The starting design is a helical minibinder of 70 residues, modelled against a SUKH-4 family immunity protein from an unclassified Streptomyces.

Target sequence: MDLSDLVESFGLDGFTIYPRIGEHSTLPAEAAGFLSRVGLPNDDVFLSQTDPEDEGATCSHHVGAWADRTEKDVPTECRGWLLLGYFPYAVAALDPSDGKVYSFSDDGEGNPVAIHRDVESLVRSLLILKKFMREREDDVDLSPDRMKAEVEAVEPLAFLDEDSPWSHMHFEMSDGIF

Starting design: MDFREFLLRVFKKFLPENADLFAELVMKRVDEEGIDSIEDLAEFLLEYLKKNTKYSVSYIEEEIEEVLKE

Folding the sequences together gives this model.
């Protein structure tokens, strides 16, 4: 997957790139490389960069800061996970020990749910969603089941848990809310 | 230094794998953003890199200033 694929769908302003010489040398090499070469989408569904003046370090670094600010009781081992960004009702974080992406629901009890095997899987899935949402602008009856099937083909974990942000988005699209 | 050369030099520091792509995309925006000098282009790039990368502001400022001196 190349950054040009993201620019085509998200535009010049729709992504966030990490430094190649980041302080997180403990990240798996593949995740660190992907974040610096491709980055993460940044749009109205997945916010990977917030206004630095308003959000500061507490929102863009680690799960622990998010948990303290939102008064969530997350497992101690999760506090150092890299916070990747925000879905509408959840945050996504990278566990450096296994390279997987986990979600923490805004209204949950602070327990992580595995949603992607790696960062590239997350980004490929967000690209599928972006293309689907654009097609839906021109075809309001387009079924979200197609988006679900395409994401599941890339990532079997995405919809396994009903608390996954993918499961929530699919439900809201099916119900006419999203 | 012309805008394209300046853009390429800056983007090679921050986004080396995609510097040509970004230089081309920003050149298309030059008229839309009201950019008519290298100084204005440097201000645009500072704001863009702050919003679209995880590089520190001081590092972005230093590297852009370094290119301006060339």

Every structure and every effect on binding described here comes from computation, not measurement.

The binder's second helix lays L21, F22 and L25 across a hydrophobic patch around the target's L3, V7, L12 and F15, while its R29 forms a salt bridge with target D13. Just before that helix, binder L15 and P16 rest against target I17 and R20. From the third helix and the following loop, binder Y48, N52 and K54 hydrogen-bond to the target's backbone. Each variant is compared with the incumbent, the best design so far.

Taken on its own, R29E appears binding-neutral in the prediction. The salt bridge with target D13 disappears, but glutamate still leans on target L12. Since even a charge reversal is tolerated, the bridge probably contributes little. The starting design remains the incumbent.

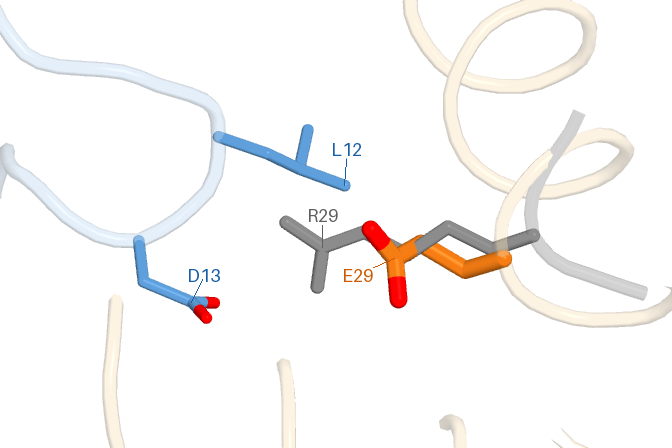
R29E beside target L12 and D13, with the old side chain in gray, the new one in orange and target residues in blue. Only one of the repeated predictions is pictured each time, with dashes for its possible hydrogen bonds; the discussion ignores those that don't recur across predictions.

Next comes T53H, and predicted affinity worsens sharply. Histidine keeps threonine's contact with target I17 but loses the backbone hydrogen bond to target Q49, and neighbouring binder K54 slips off target T16 and P19. The larger ring may push this loop out of position, so threonine stays.

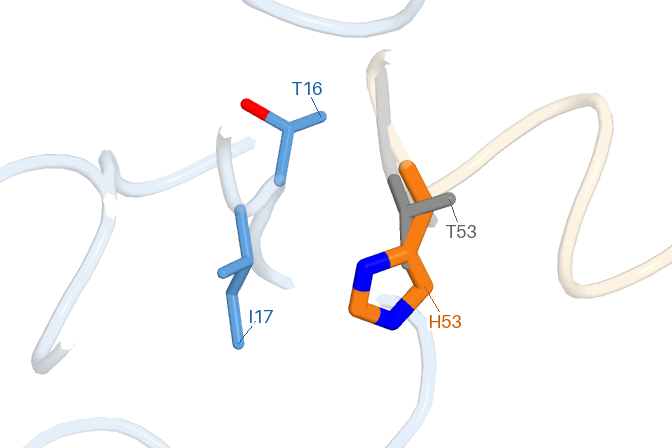
T53H with target T16 and I17.

Following E17D, computed affinity increases. The glutamate only grazes target R20 and R37, whereas aspartate forms a salt bridge with R20 and lies against R37. The charge is the same, but a side chain shorter by one methylene seems to place it better, with less flexibility to give up on binding. This variant becomes the incumbent.

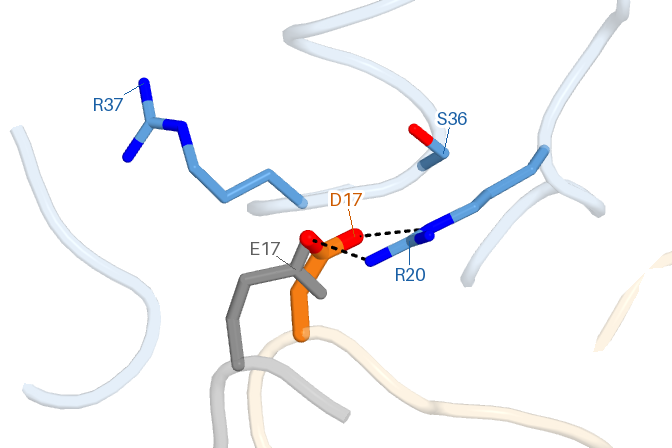
E17D with target R20, S36 and R37.

When T53S is applied, modelled binding weakens. Serine preserves the backbone hydrogen bond to target Q49 and touches target I17, but binder K50 loses its own backbone bond to Q49, and binder P16 leaves target R20. With both a larger and a smaller residue faring worse, threonine's compact, branched shape may be what steadies the loop. It is retained.

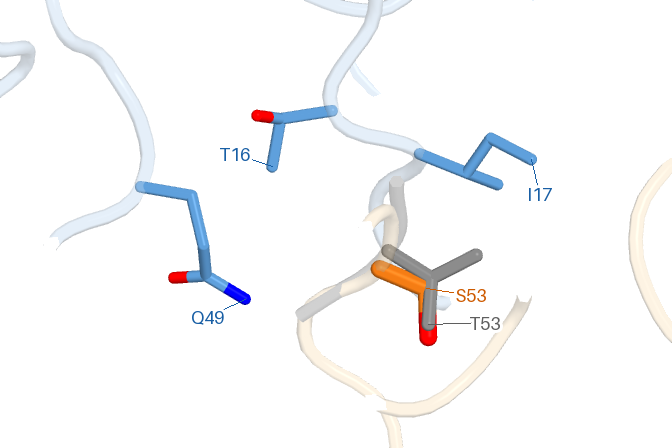
T53S with target T16, I17 and Q49.

With L46F installed, the design is expected to be an equivalent binder. Neither side chain at this third-helix position touches the target consistently, and a new contact between binder K54 and target C59 brings no evident benefit. The incumbent stands.

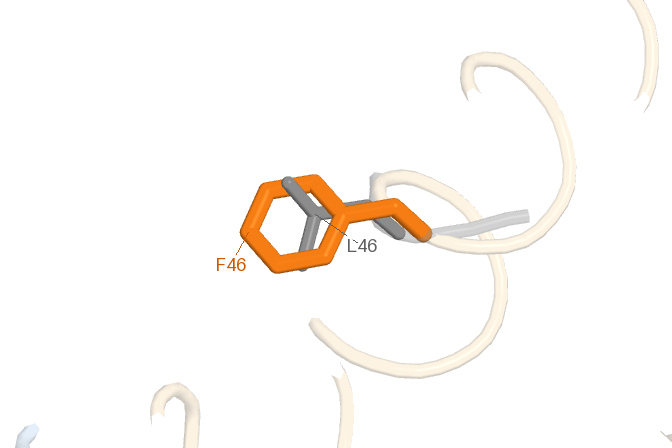
L46F, with no target residue near enough to be drawn.

K54W appears to disfavor binding strongly in the model. Lysine lies along target T16 and Y18 and hydrogen-bonds to target Q49 and the backbone of S48. Tryptophan keeps the Y18 contact and the backbone pairing with target I17, and reaches target I21, H61 and L82, but gives up the bonds to S48 and Q49. Binder D17 also loses both of its arginine partners. New hydrophobic contact apparently cannot repay these polar losses, and lysine stays.

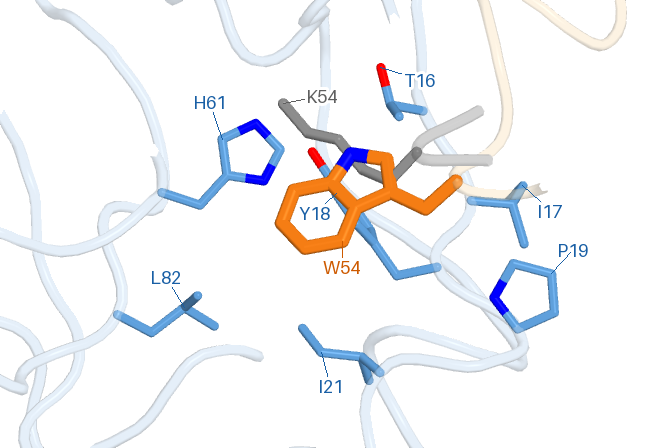
K54W with target T16, I17, Y18, P19, I21, H61 and L82.

For N52W, predicted affinity drops steeply. At the end of the third helix, asparagine hydrogen-bonds to the backbone of target D13 and F15. Tryptophan instead bonds to the backbone of target L12 and presses against L12 and F15, while binder Y48 loses its hold on L12 and binder R29 its salt bridge. The bulky ring probably crowds out its neighbours where a small amide fits. The mutation is dropped.

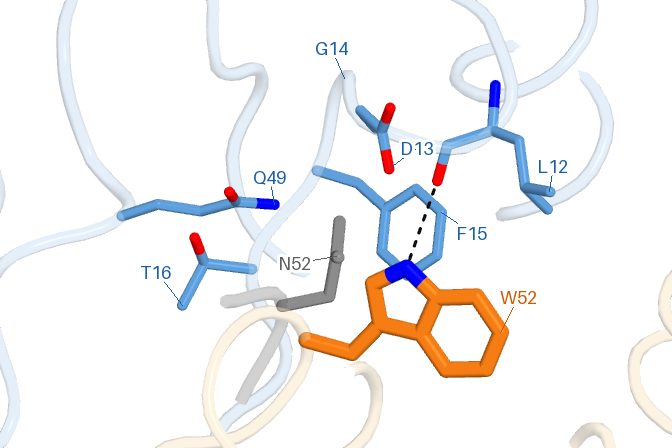
N52W with target L12, D13, G14, F15, T16 and Q49.

Computed affinity is maintained after Y59L. This fourth-helix tyrosine touches target A57, and leucine has no lasting target contact, although a salt bridge appears between binder K50 and target E53. Either the tyrosine contact matters little or the two changes offset each other. The incumbent is unchanged.

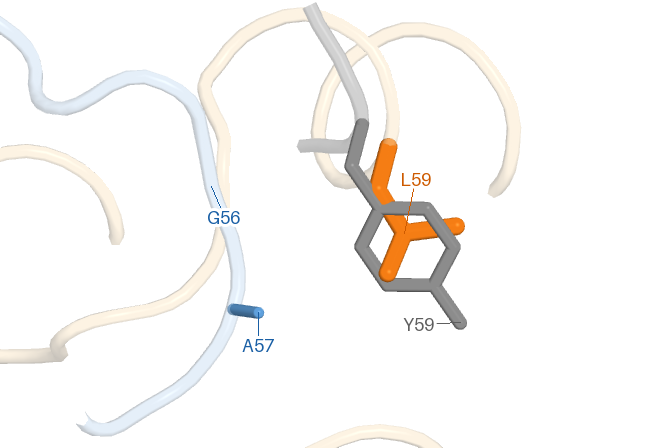
Y59L with target G56 and A57.

Under S56P, modelled binding persists at about the same level. Proline cannot donate a hydrogen bond, and this loop position loses its link to the backbone of target G56. Binder P16, D17 and N18 also shed contacts with the target's arginines, while binder F22 gains target V7. The contacts do not explain why the losses cost so little. Serine stays.

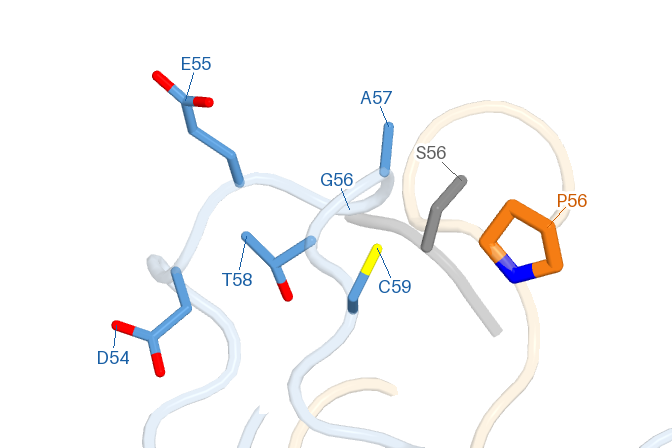
S56P with target D54, E55, G56, A57, T58 and C59.

With P16L in place, the design is predicted to be a far inferior binder. Proline rests against target R20 in the incumbent, but the variant cannot be placed reliably on the target, so no new contacts can be read. Proline restricts the backbone and may hold the loop in the shape that presents binder L15 and D17. It is kept.

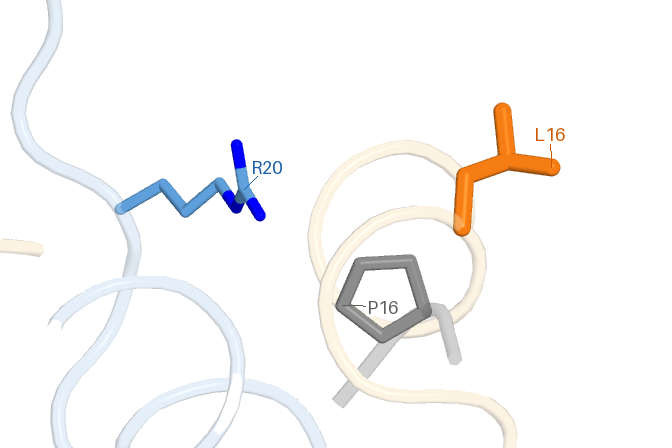
P16L with target R20.

On its own, F22L appears to favor binding in the prediction. Phenylalanine touches target L3, L12 and F15, and leucine keeps only L3. However, binder V26 now reaches L12 and binder N52 reaches F15. The smaller side chain may let the second helix settle more comfortably on the hydrophobic patch, a reminder to judge a residue together with its neighbours. The new incumbent carries E17D+F22L.

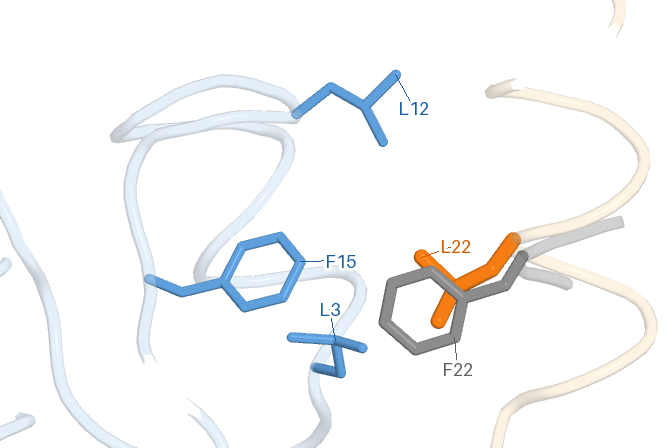
F22L with target L3, L12 and F15.

Y55I follows, and expected affinity holds steady. Isoleucine covers target P19 as tyrosine does, suggesting that this loop contact needs hydrophobic surface more than an aromatic ring. Binder N52 loses target F15 and binder K54 loses target T16, at no clear cost. The incumbent keeps its tyrosine.

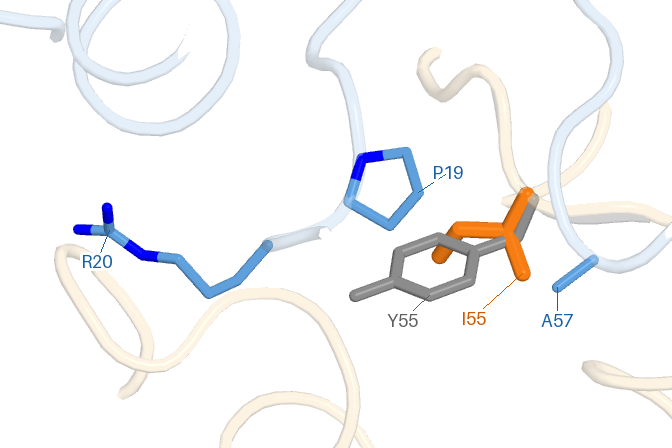
Y55I with target P19, R20 and A57.

After F14L, predicted affinity rises. Neither residue at this first-helix position makes sustained contact with the target, and the only change at the interface is that binder N52 leaves target F15. The contacts do not account for the gain, though altered packing within the binder is one possibility. F14L joins the incumbent.

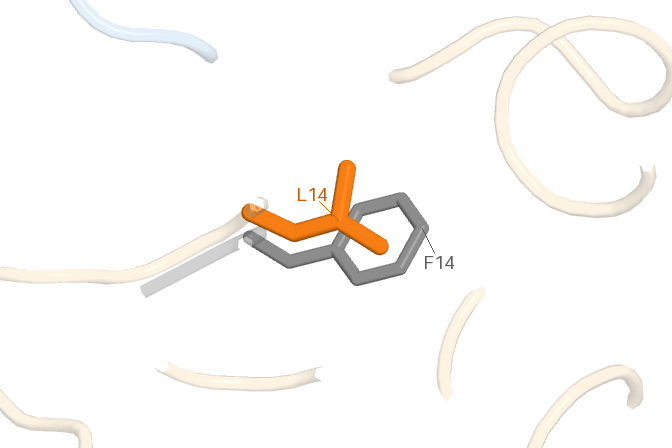
F14L, with no target residue close enough to be drawn.

When K51N is applied, binding should be about unchanged, according to the model. Both side chains merely brush target F15, N42 and Q49 from the third helix, so the positive charge seems dispensable. Binder K54 picks up contacts with target P19 and C59 without a clear gain, and the mutation is not carried forward.

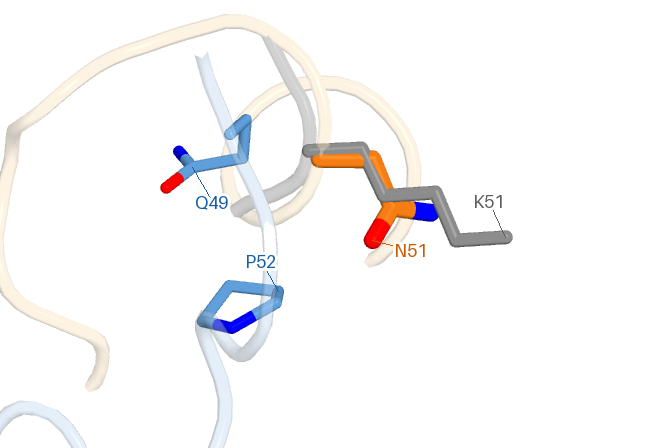
K51N with target Q49 and P52.

With K12A installed, the computed result is an equivalent binder. Neither lysine nor alanine engages the target steadily from this part of the first helix, consistent with the lack of effect. The incumbent stands.

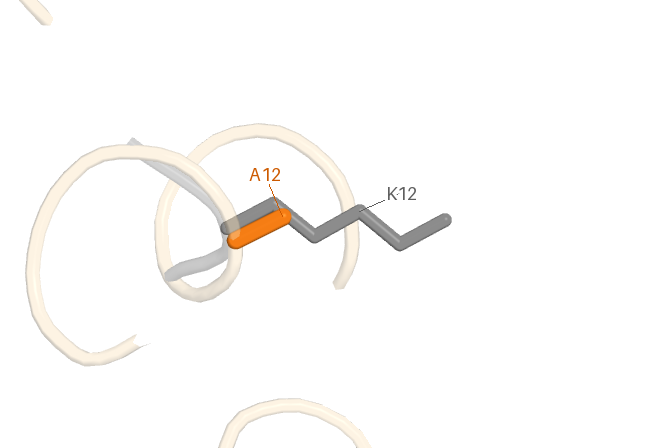
K12A, with no target residue within drawing range.

The best design overall is F14L+E17D+F22L. It is predicted to bind far better than the starting design, and its interface is modelled with confidence.

Final design: MDFREFLLRVFKKLLPDNADLLAELVMKRVDEEGIDSIEDLAEFLLEYLKKNTKYSVSYIEEEIEEVLKE

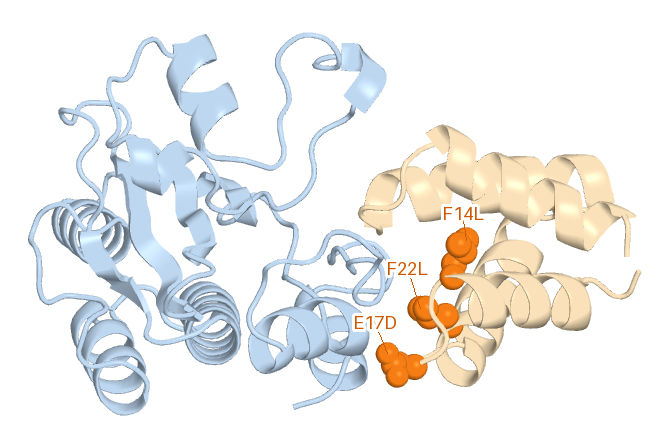
The final complex, with the target in pale blue, the binder in pale orange and the side chains that differ from the start as orange spheres.

The predictions favor a binder that covers the target's L3, V7 and L12 with aliphatic side chains from the second helix, including L22, L25 and V26, with leucine preferred to phenylalanine at binder position 22. Near target R20 and R37, they favor a rigid proline at binder position 16 followed by a short acidic residue, D17. Leucine is also preferred at binder position 14, for reasons the interface does not reveal.

Along the target's L12 to P19 stretch and at its S48 and Q49, the predictions favor a close polar fit. This comes from binder Y48's hydrogen bond, a small amide at 52, threonine at 53 and lysine at 54, with a hydrophobic residue at 55 over target P19. Binder positions 12, 29, 46, 51, 56 and 59 each tolerate the substitution tried. The changes to avoid are bulky rings at binder positions 52 to 54, trimming T53 to serine, and exchanging P16 for leucine.